Designing a nanobody against ribonuclease VapC

The target is a VapC ribonuclease from Pseudonocardiaceae. Its site is largely helical, with some strand and loop, and mixes charged and hydrophobic residues.

Target sequence: MIYFDTSALVKLVRTEAETPDLRAWIEDRSGRRAVSSSLARVELIRAVRVEGDEAIRVATRVLVEIDQLPMTMDLLDAAGALPLLLKSLDAIHLASALRLRGDLDAFVAYDKKLLVAADEMGLPTASPGTSG

Starting nanobody: QVQLQESGGGLVQPGGSLRLSCAASGFTFSDYDMSWVRQAPGEGREWVSRIGPIIGKTYYADSVKGRFTIARDNVKNTLYLLMDSLKSDDTAVYYCARVREGSEDENDFDYWGQGTQVTVSS

The two are predicted to dock like this:
């Protein structure tokens, strides 16, 4: 499975510097399940809605193409208990990905604090298209 | 002008494998869900598989699950169907089809190719 933080999903709706490499990275891993949190339904739409109706349509297509983990009370409690300094929404993504860590091939994000936290928790981080 | 051109069909023995290709032109391939549809002799068309344009989420008919693999290459504008463990029931003309924009109906296509014949026979 590949977990996508909303910072990665935005690059699939809106073309940014990393978008070509991210698309190629995804295609090279064809056949793996794409997963995110149901939080992405709010975050992605709100992040791209200023771009207009076409961007919202593309974001909706992205959300249809991914499997979304529910934000259960148990998950939210786990996110709140993470021993890391993270924004609340990032903590929800990290807690969600941690529920998959035995089956997770990559945790894809572009927020530096989130990437550091995910790496410290033992997740296989990736940010395709960033200079190494 | 939208064009879809299938290739890779042929005669194969049961248990064998084939790879079908579909070259797409005349539209922005990376904007569309794409499907494979087949038609056996004397029967109606049967949806086989679908793939999304952005992540590449795949969907399969129960009759082909675990044996067929749909793939796409958005740089080469090409759709693929990898067929393994072929059975005589898989004998059909296979069509590449473009899903109508925004449709969630697995059978809502606005363009098709000419088809390629797959024959599974000993």
């Amino acid at each position: 499975m590949i977990y996508f933080d909303t910072s990665a999903l935005v690059k699939l709706v809106r073309t940014e510097a990393e978008t070509p490499d991210l698309r190629a990275w995804i295609e090279d891993r064809s056949g793996r399940r794409a997963v995110s949190s149901s939080l992405a339904r709010v975050e992605l739409i709100r992040a791209v809605r200023v771009e207009g109706d076409e961007a919202i349509r593309v974001a909706t297509r992205v959300l249809v193409e991914i499997d979304q983990l529910p934000m259960t009370m148990d998950l939210l409690d786990a996110a709140g208990a993470l021993p890391l300094l993270l924004k609340s929404l990032d903590a929800i993504h990290l807690a969600s990905a941690l529920r998959l860590r035995g089956d997770l091939d990559a945790f894809v994000a572009y927020d530096k604090k989130l990437l550091v936290a995910a790496d410290e928790m033992g997740l296989p981080t990736a940010s395709p298209g960033t200079s190494g | 002008q939208v064009q879809l051109q299938e290739s890779g069909g042929g005669l194969v023995q049961p248990g064998g494998s084939l790879r079908l290709s579909c070259a797409a032109s005349g539209f922005t391939f990376s904007d569309y869900d794409m499907s494979w549809v087949r038609q056996a002799p004397g029967e109606g068309r049967e949806w086989v598989s679908r793939i999304g344009p952005i992540i590449g989420k795949t969907y399969y008919a129960d009759s082909v699950k675990g044996r067929f693999t749909i793939a796409r290459d958005n740089v080469k504008n090409t759709l693929y169907l990898l067929m393994d463990s072929l059975k005589s029931d898989d004998t059909a003309v296979y069509y590449c089809a473009r899903v109508r924009e925004g449709s969630e109906d697995e059978n809502d296509f606005d363009y098709w190719g000419q088809g390629t014949q797959v024959t599974v026979s000993s």

All structures and effects on binding here are computed estimates, presumably reasonable but never measured. Numbering is sequential along each chain and follows no antibody scheme. Each design makes replacements in the baseline, the best binder so far.

Binder Asp33 forms a salt bridge with target Arg61, Pro53 grazes target Arg61 and Glu65, and Ile55 rests against target Glu65 and Ile66. For binding, is D33E+P53N+I55E an upgrade or a downgrade?

Prediction: A large downgrade, with no reliable bound arrangement. An acid beside target Glu65 may be repelled, though any of the replacements could be responsible.

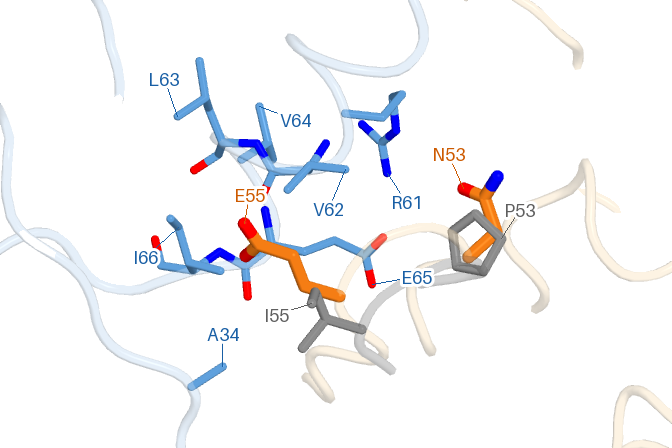
I55E and P53N overlaid on the earlier pose near target Arg61, Glu65 and Ile66, with old side chains gray, new ones orange and target residues blue. Only one of the repeated predictions is pictured each time, with dashes for its possible hydrogen bonds; the discussion ignores those that don't recur across predictions.

In the binder's CDR3 loop, neither Gly102 nor Phe109 touches the target steadily. Up, down, or flat: binding after G102N+F109L?

Prediction: About flat, so the baseline stays. Asn102 only brushes target Arg57 and Arg61, and Leu109 makes no lasting contact, which probably adds too little to matter.

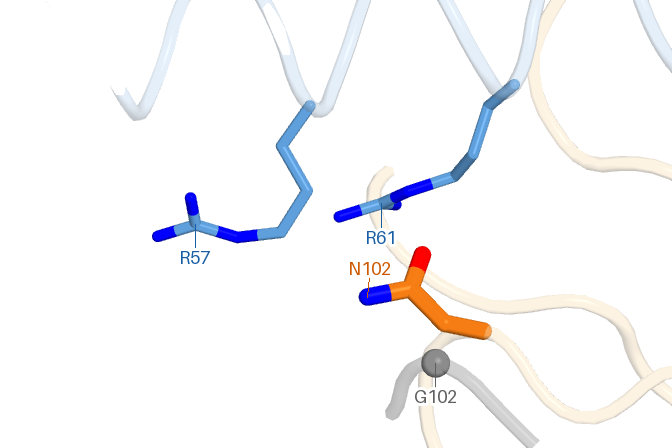
G102N with target Arg57 and Arg61.

In CDR2, binder Arg50 lies near the like charge of target Arg61, Ile55 contacts target Glu65 and Ile66, and Lys57 contacts Glu65 and pairs with target Asp67. If R50Q+I55K+K57W were made, would binding suffer?

Prediction: Yes, severely, and the binder cannot be placed with confidence. A charge at position 55 is again a suspect, but is not tested alone.

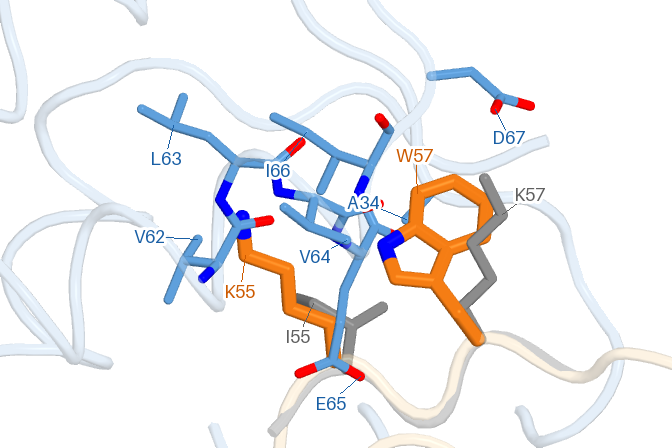
I55K and K57W overlaid on the earlier pose near target Glu65, Ile66 and Asp67.

Binder Ile55 has a backbone hydrogen bond to target Glu65 and packs against it and Ile66. Is I55F affinity-enhancing, affinity-reducing, or neutral?

Prediction: Affinity-enhancing, and it becomes the baseline. Phe55 keeps those contacts and also reaches target Phe4, Leu12, Ile26, Ala34 and Val62. The ring apparently fills a hydrophobic pocket that isoleucine leaves partly empty.

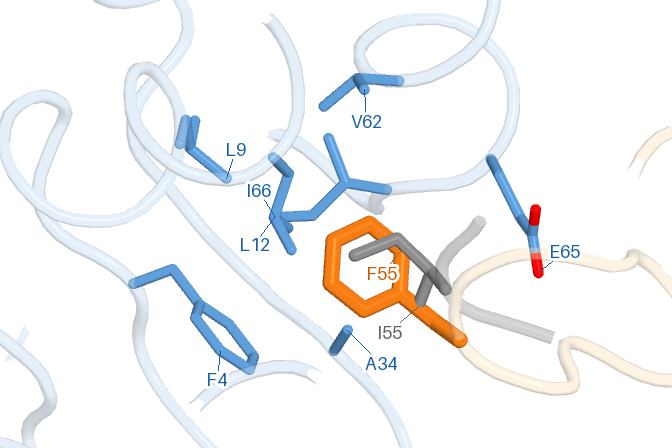
I55F among target Phe4, Leu12, Ala34, Val62 and Ile66.

Binder Phe55 now occupies that pocket. True or false: relative to the baseline, F55Y would favor binding?

Prediction: False; it would strongly disfavor binding, leaving no dependable pose. Tyrosine adds only a hydroxyl, so the pocket probably lacks either the room or a hydrogen-bond partner for it.

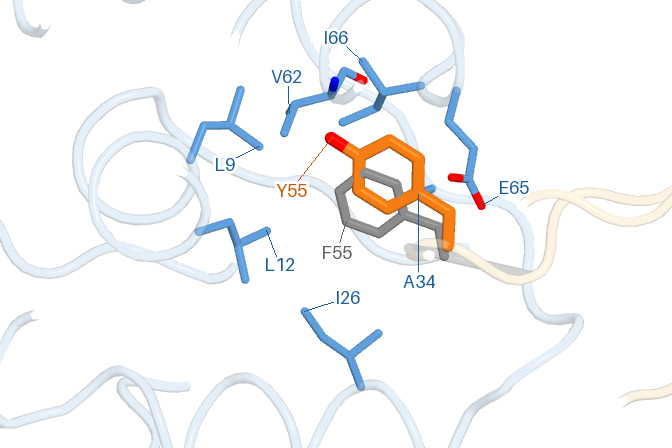
F55Y overlaid on the earlier pose near target Leu9, Leu12 and Ile26.

Binder Asp33 has no steady contact in this baseline, while Lys57 contacts target Glu65 and forms a salt bridge with target Asp67. Is D33Q+K57S an upgrade or a downgrade for binding?

Prediction: An upgrade, and both replacements carry forward. Ser57 gives up the salt bridge but hydrogen-bonds to the backbone of target Ala34, and Gln33 grazes target Val64. Binder Asp31 now pairs with target Arg61, and Phe55 reaches target Leu9. The smaller serine may let CDR2 settle closer, though neither replacement is isolated.

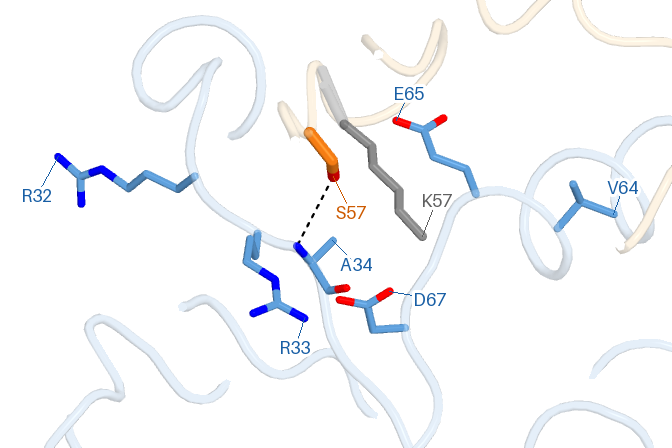
K57S with target Ala34, Glu65 and Asp67.

Binder Glu104, in CDR3, forms a salt bridge with target Arg41. Does binding go up, go down, or stay flat after E104P?

Prediction: Down. Pro104 makes no steady contact, and binder Tyr59 comes away from target Asp67. Losing the charge pair is the likely cost, and proline may also constrain the loop.

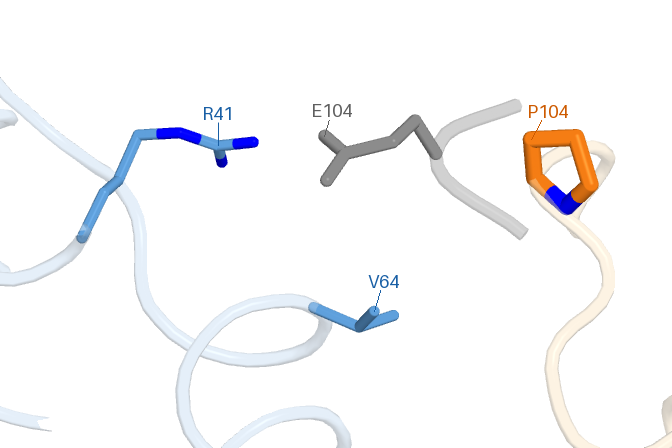
E104P with target Arg41 and Val64.

Binder Gly52 skims target Glu65, Phe55 fills the pocket, and Gly102 lightly meets target Thr60 and Val64. If G52H+F55Y+G102Y were made, would binding suffer?

Prediction: Yes, badly, and no convincing complex emerges. F55Y has that effect alone, so it may suffice here, leaving little to learn about the others.

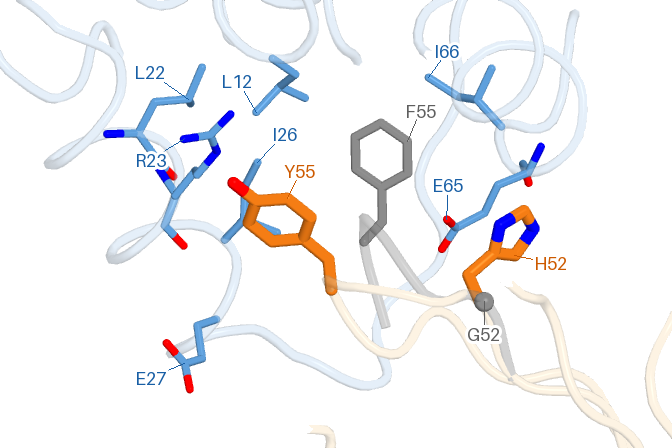
F55Y and G52H overlaid on the earlier pose near target Leu12, Ile26 and Glu65.

In CDR3, binder Val99 has no steady contact, and Gly102 only grazes target Thr60 and Val64. Would you classify V99I+G102N as affinity-enhancing, affinity-reducing, or neutral?

Prediction: Affinity-enhancing, giving a new baseline. Asn102 hydrogen-bonds to the backbone of target Arg57 and Arg61 and packs against Thr60 and Arg61, while binder Ile99 makes no steady contact. These bonds plausibly help, but G102N brings no gain in its earlier pairing, so any benefit may depend on Ile99 or the intervening replacements.

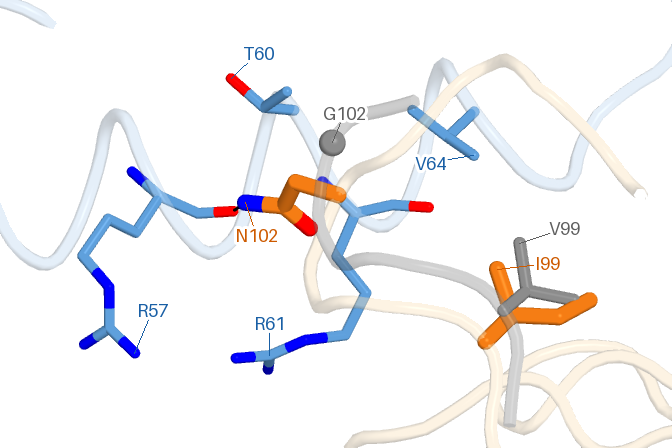
G102N and V99I with target Arg57, Thr60 and Arg61.

Binder Thr58 hydrogen-bonds to the backbone of target Gly31, as Asn102 does to that of target Arg57 and Arg61. True or false: T58L+N102E would favor binding over the baseline?

Prediction: False; it would disfavor binding. Leu58 still touches target Gly31 and Glu102 touches target Thr60, but the hydrogen bonds vanish. Neither new side chain can ordinarily donate one to a backbone carbonyl, which may explain the decline.

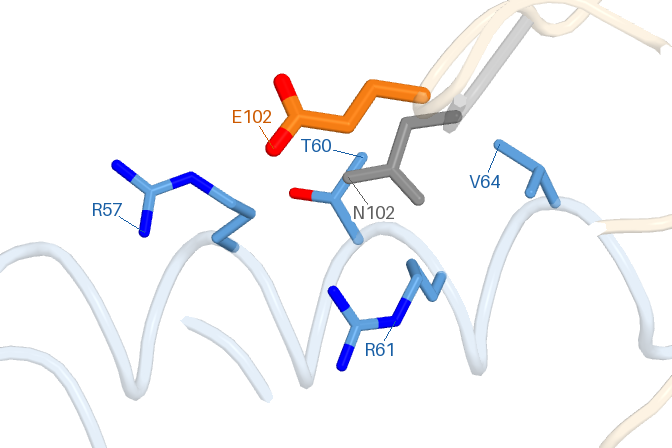
N102E with target Arg57, Thr60 and Arg61.

Binder Asp31, in CDR1, forms a salt bridge with target Arg61, and Gly52 skims target Glu65. For binding, is D31N+G52H an upgrade or a downgrade?

Prediction: A large downgrade. Asn31 still contacts Arg61 but loses the charge pairing. His52 hydrogen-bonds to the backbone of Glu65, while binder Gly56 and Ser57 lose their backbone bonds to that residue. The bulky ring may displace CDR2, though its share of the loss is unknown.

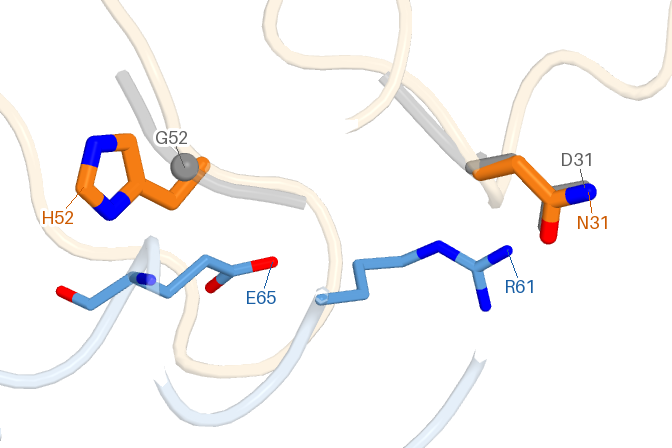
D31N and G52H with target Arg61 and Glu65.

Binder Gly52 hardly reaches target Glu65, while Ile54 has a backbone bond to it and rests on target Arg61 and Val62. Up, down, or flat: binding after G52Q+I54L?

Prediction: Far down. Gln52 bonds to the backbone of Glu65, binder Gly56 and Ser57 again lose their backbone bonds, and Leu54 no longer reaches Arg61. The repeated pattern suggests crowding at position 52, although leucine's different shape could contribute.

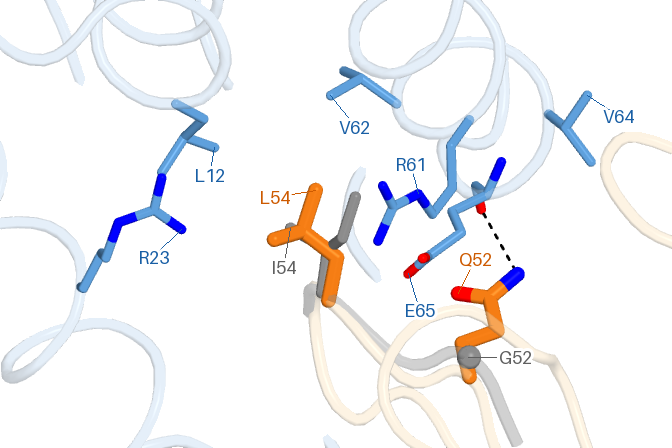
I54L and G52Q with target Arg61, Val62 and Glu65.

Binder Thr28 has no steady contact, Asp31 pairs with target Arg61, and Gly52 grazes target Glu65. If T28N+D31I+G52T were made, would binding suffer?

Prediction: No, binding would actually improve, and this becomes the baseline. Asn28 hydrogen-bonds to target Glu54, Ile31 lies against target Arg57, Val58 and Arg61, and Thr52 hydrogen-bonds to Glu65. Isoleucine probably suits the nonpolar surface of the valine and arginine stems, and compact threonine may fit where longer side chains crowd. This design alone cannot divide the credit.

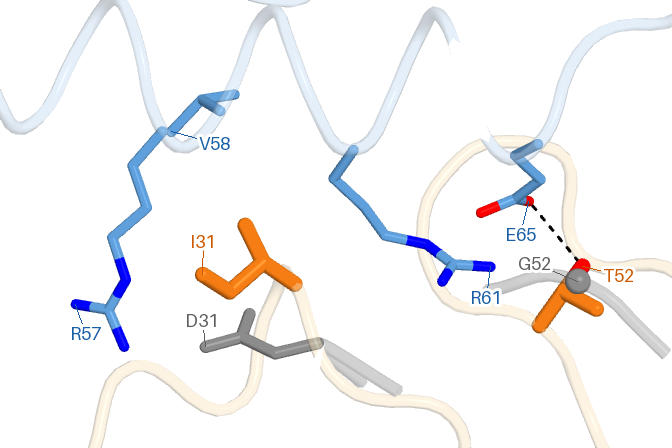
D31I and G52T with target Arg57, Val58, Arg61 and Glu65.

Binder Phe55 sits among target Phe4, Leu12, Ile26, Ala34, Val62 and Ile66. Is F55S affinity-enhancing, affinity-reducing, or neutral?

Prediction: Strongly affinity-reducing. Ser55 keeps the backbone bond to target Glu65 and adds a side-chain bond, but loses the pocket contacts. The polar gain apparently cannot repay the lost hydrophobic burial.

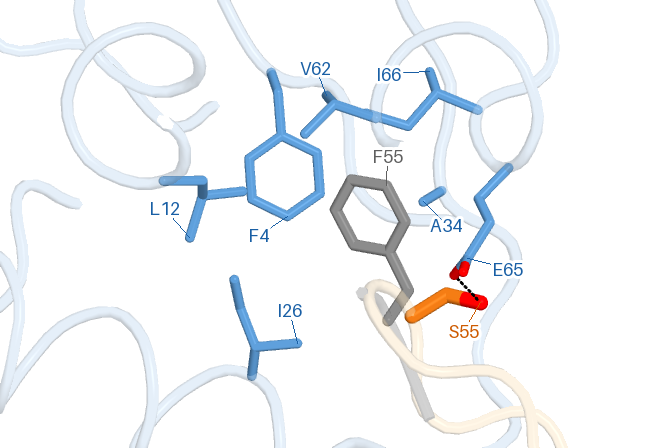
F55S with target Phe4, Leu12, Ile26 and Glu65.

Binder Ile31 covers target Arg57, Val58 and Arg61. True or false: relative to the baseline, I31D would favor binding?

Prediction: False; it would greatly disfavor binding. Asp31 restores the salt bridge with Arg61 but leaves Arg57 and Val58, and binder Asn28 loses target Glu54. This reversion isolates position 31 and suggests that packing is worth more here than a charge pair.

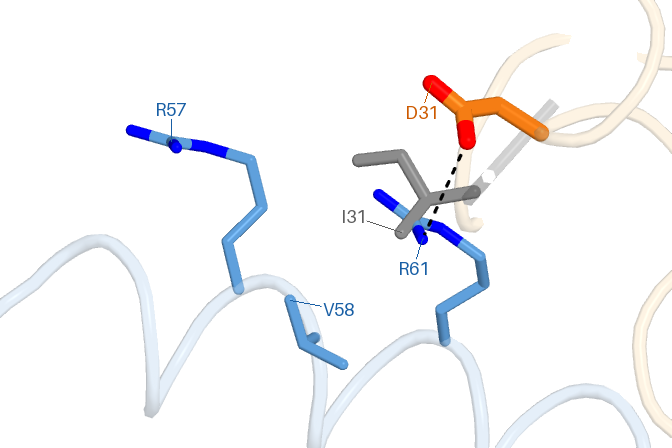
I31D with target Arg57, Val58 and Arg61.

Binder Pro53 and Ile54 lie against target Arg61 and Glu65, Ile54 also touches target Val62, and Asn102 bonds to Arg61 and contacts target Val64. Is P53L+I54T+N102D an upgrade or a downgrade for binding?

Prediction: A large downgrade, and the binder shifts position. Leu53 still touches Arg61, Thr54 bonds to Glu65 but loses its packing, and Asp102 only brushes target Arg57 and Arg61. Binder Ile31 also leaves target Arg57 and Val58. Lost rigidity and nonpolar contact in CDR2 may be responsible, but the effects cannot be separated.

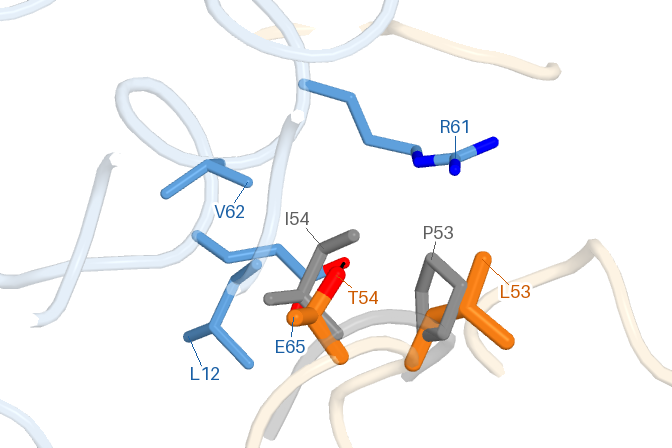
I54T and P53L with target Arg61, Val62 and Glu65.

The best design overall carries T28N+D31I+D33Q+G52T+I55F+K57S+V99I+G102N. It is predicted to bind far better than the start, with a confidently modelled interface.

Final nanobody: QVQLQESGGGLVQPGGSLRLSCAASGFNFSIYQMSWVRQAPGEGREWVSRITPIFGSTYYADSVKGRFTIARDNVKNTLYLLMDSLKSDDTAVYYCARIRENSEDENDFDYWGQGTQVTVSS

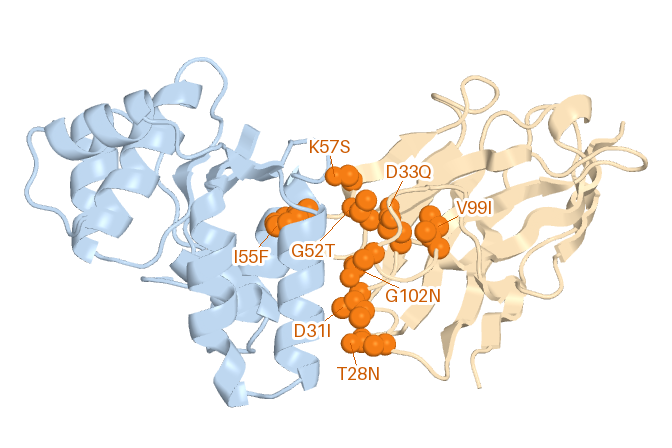
The final complex, with the target pale blue, the binder pale orange and side chains that differ from the start as orange spheres.

The predictions favor a binder anchored by Phe55 in the target's hydrophobic pocket, with nonpolar Ile31 across target Arg57, Val58 and Arg61. Single replacements support both choices, and also favor Glu104 over proline. With less certainty, they favor Pro53 and Ile54 for packing, small polar residues at binder positions 52 and 57, and neutral hydrogen-bond donors at 28 and 102. They argue against tyrosine or serine at 55 and aspartate at 31. Judging from combined replacements only, they also discourage a charge at 55, bulky side chains at 52 and acids at 102.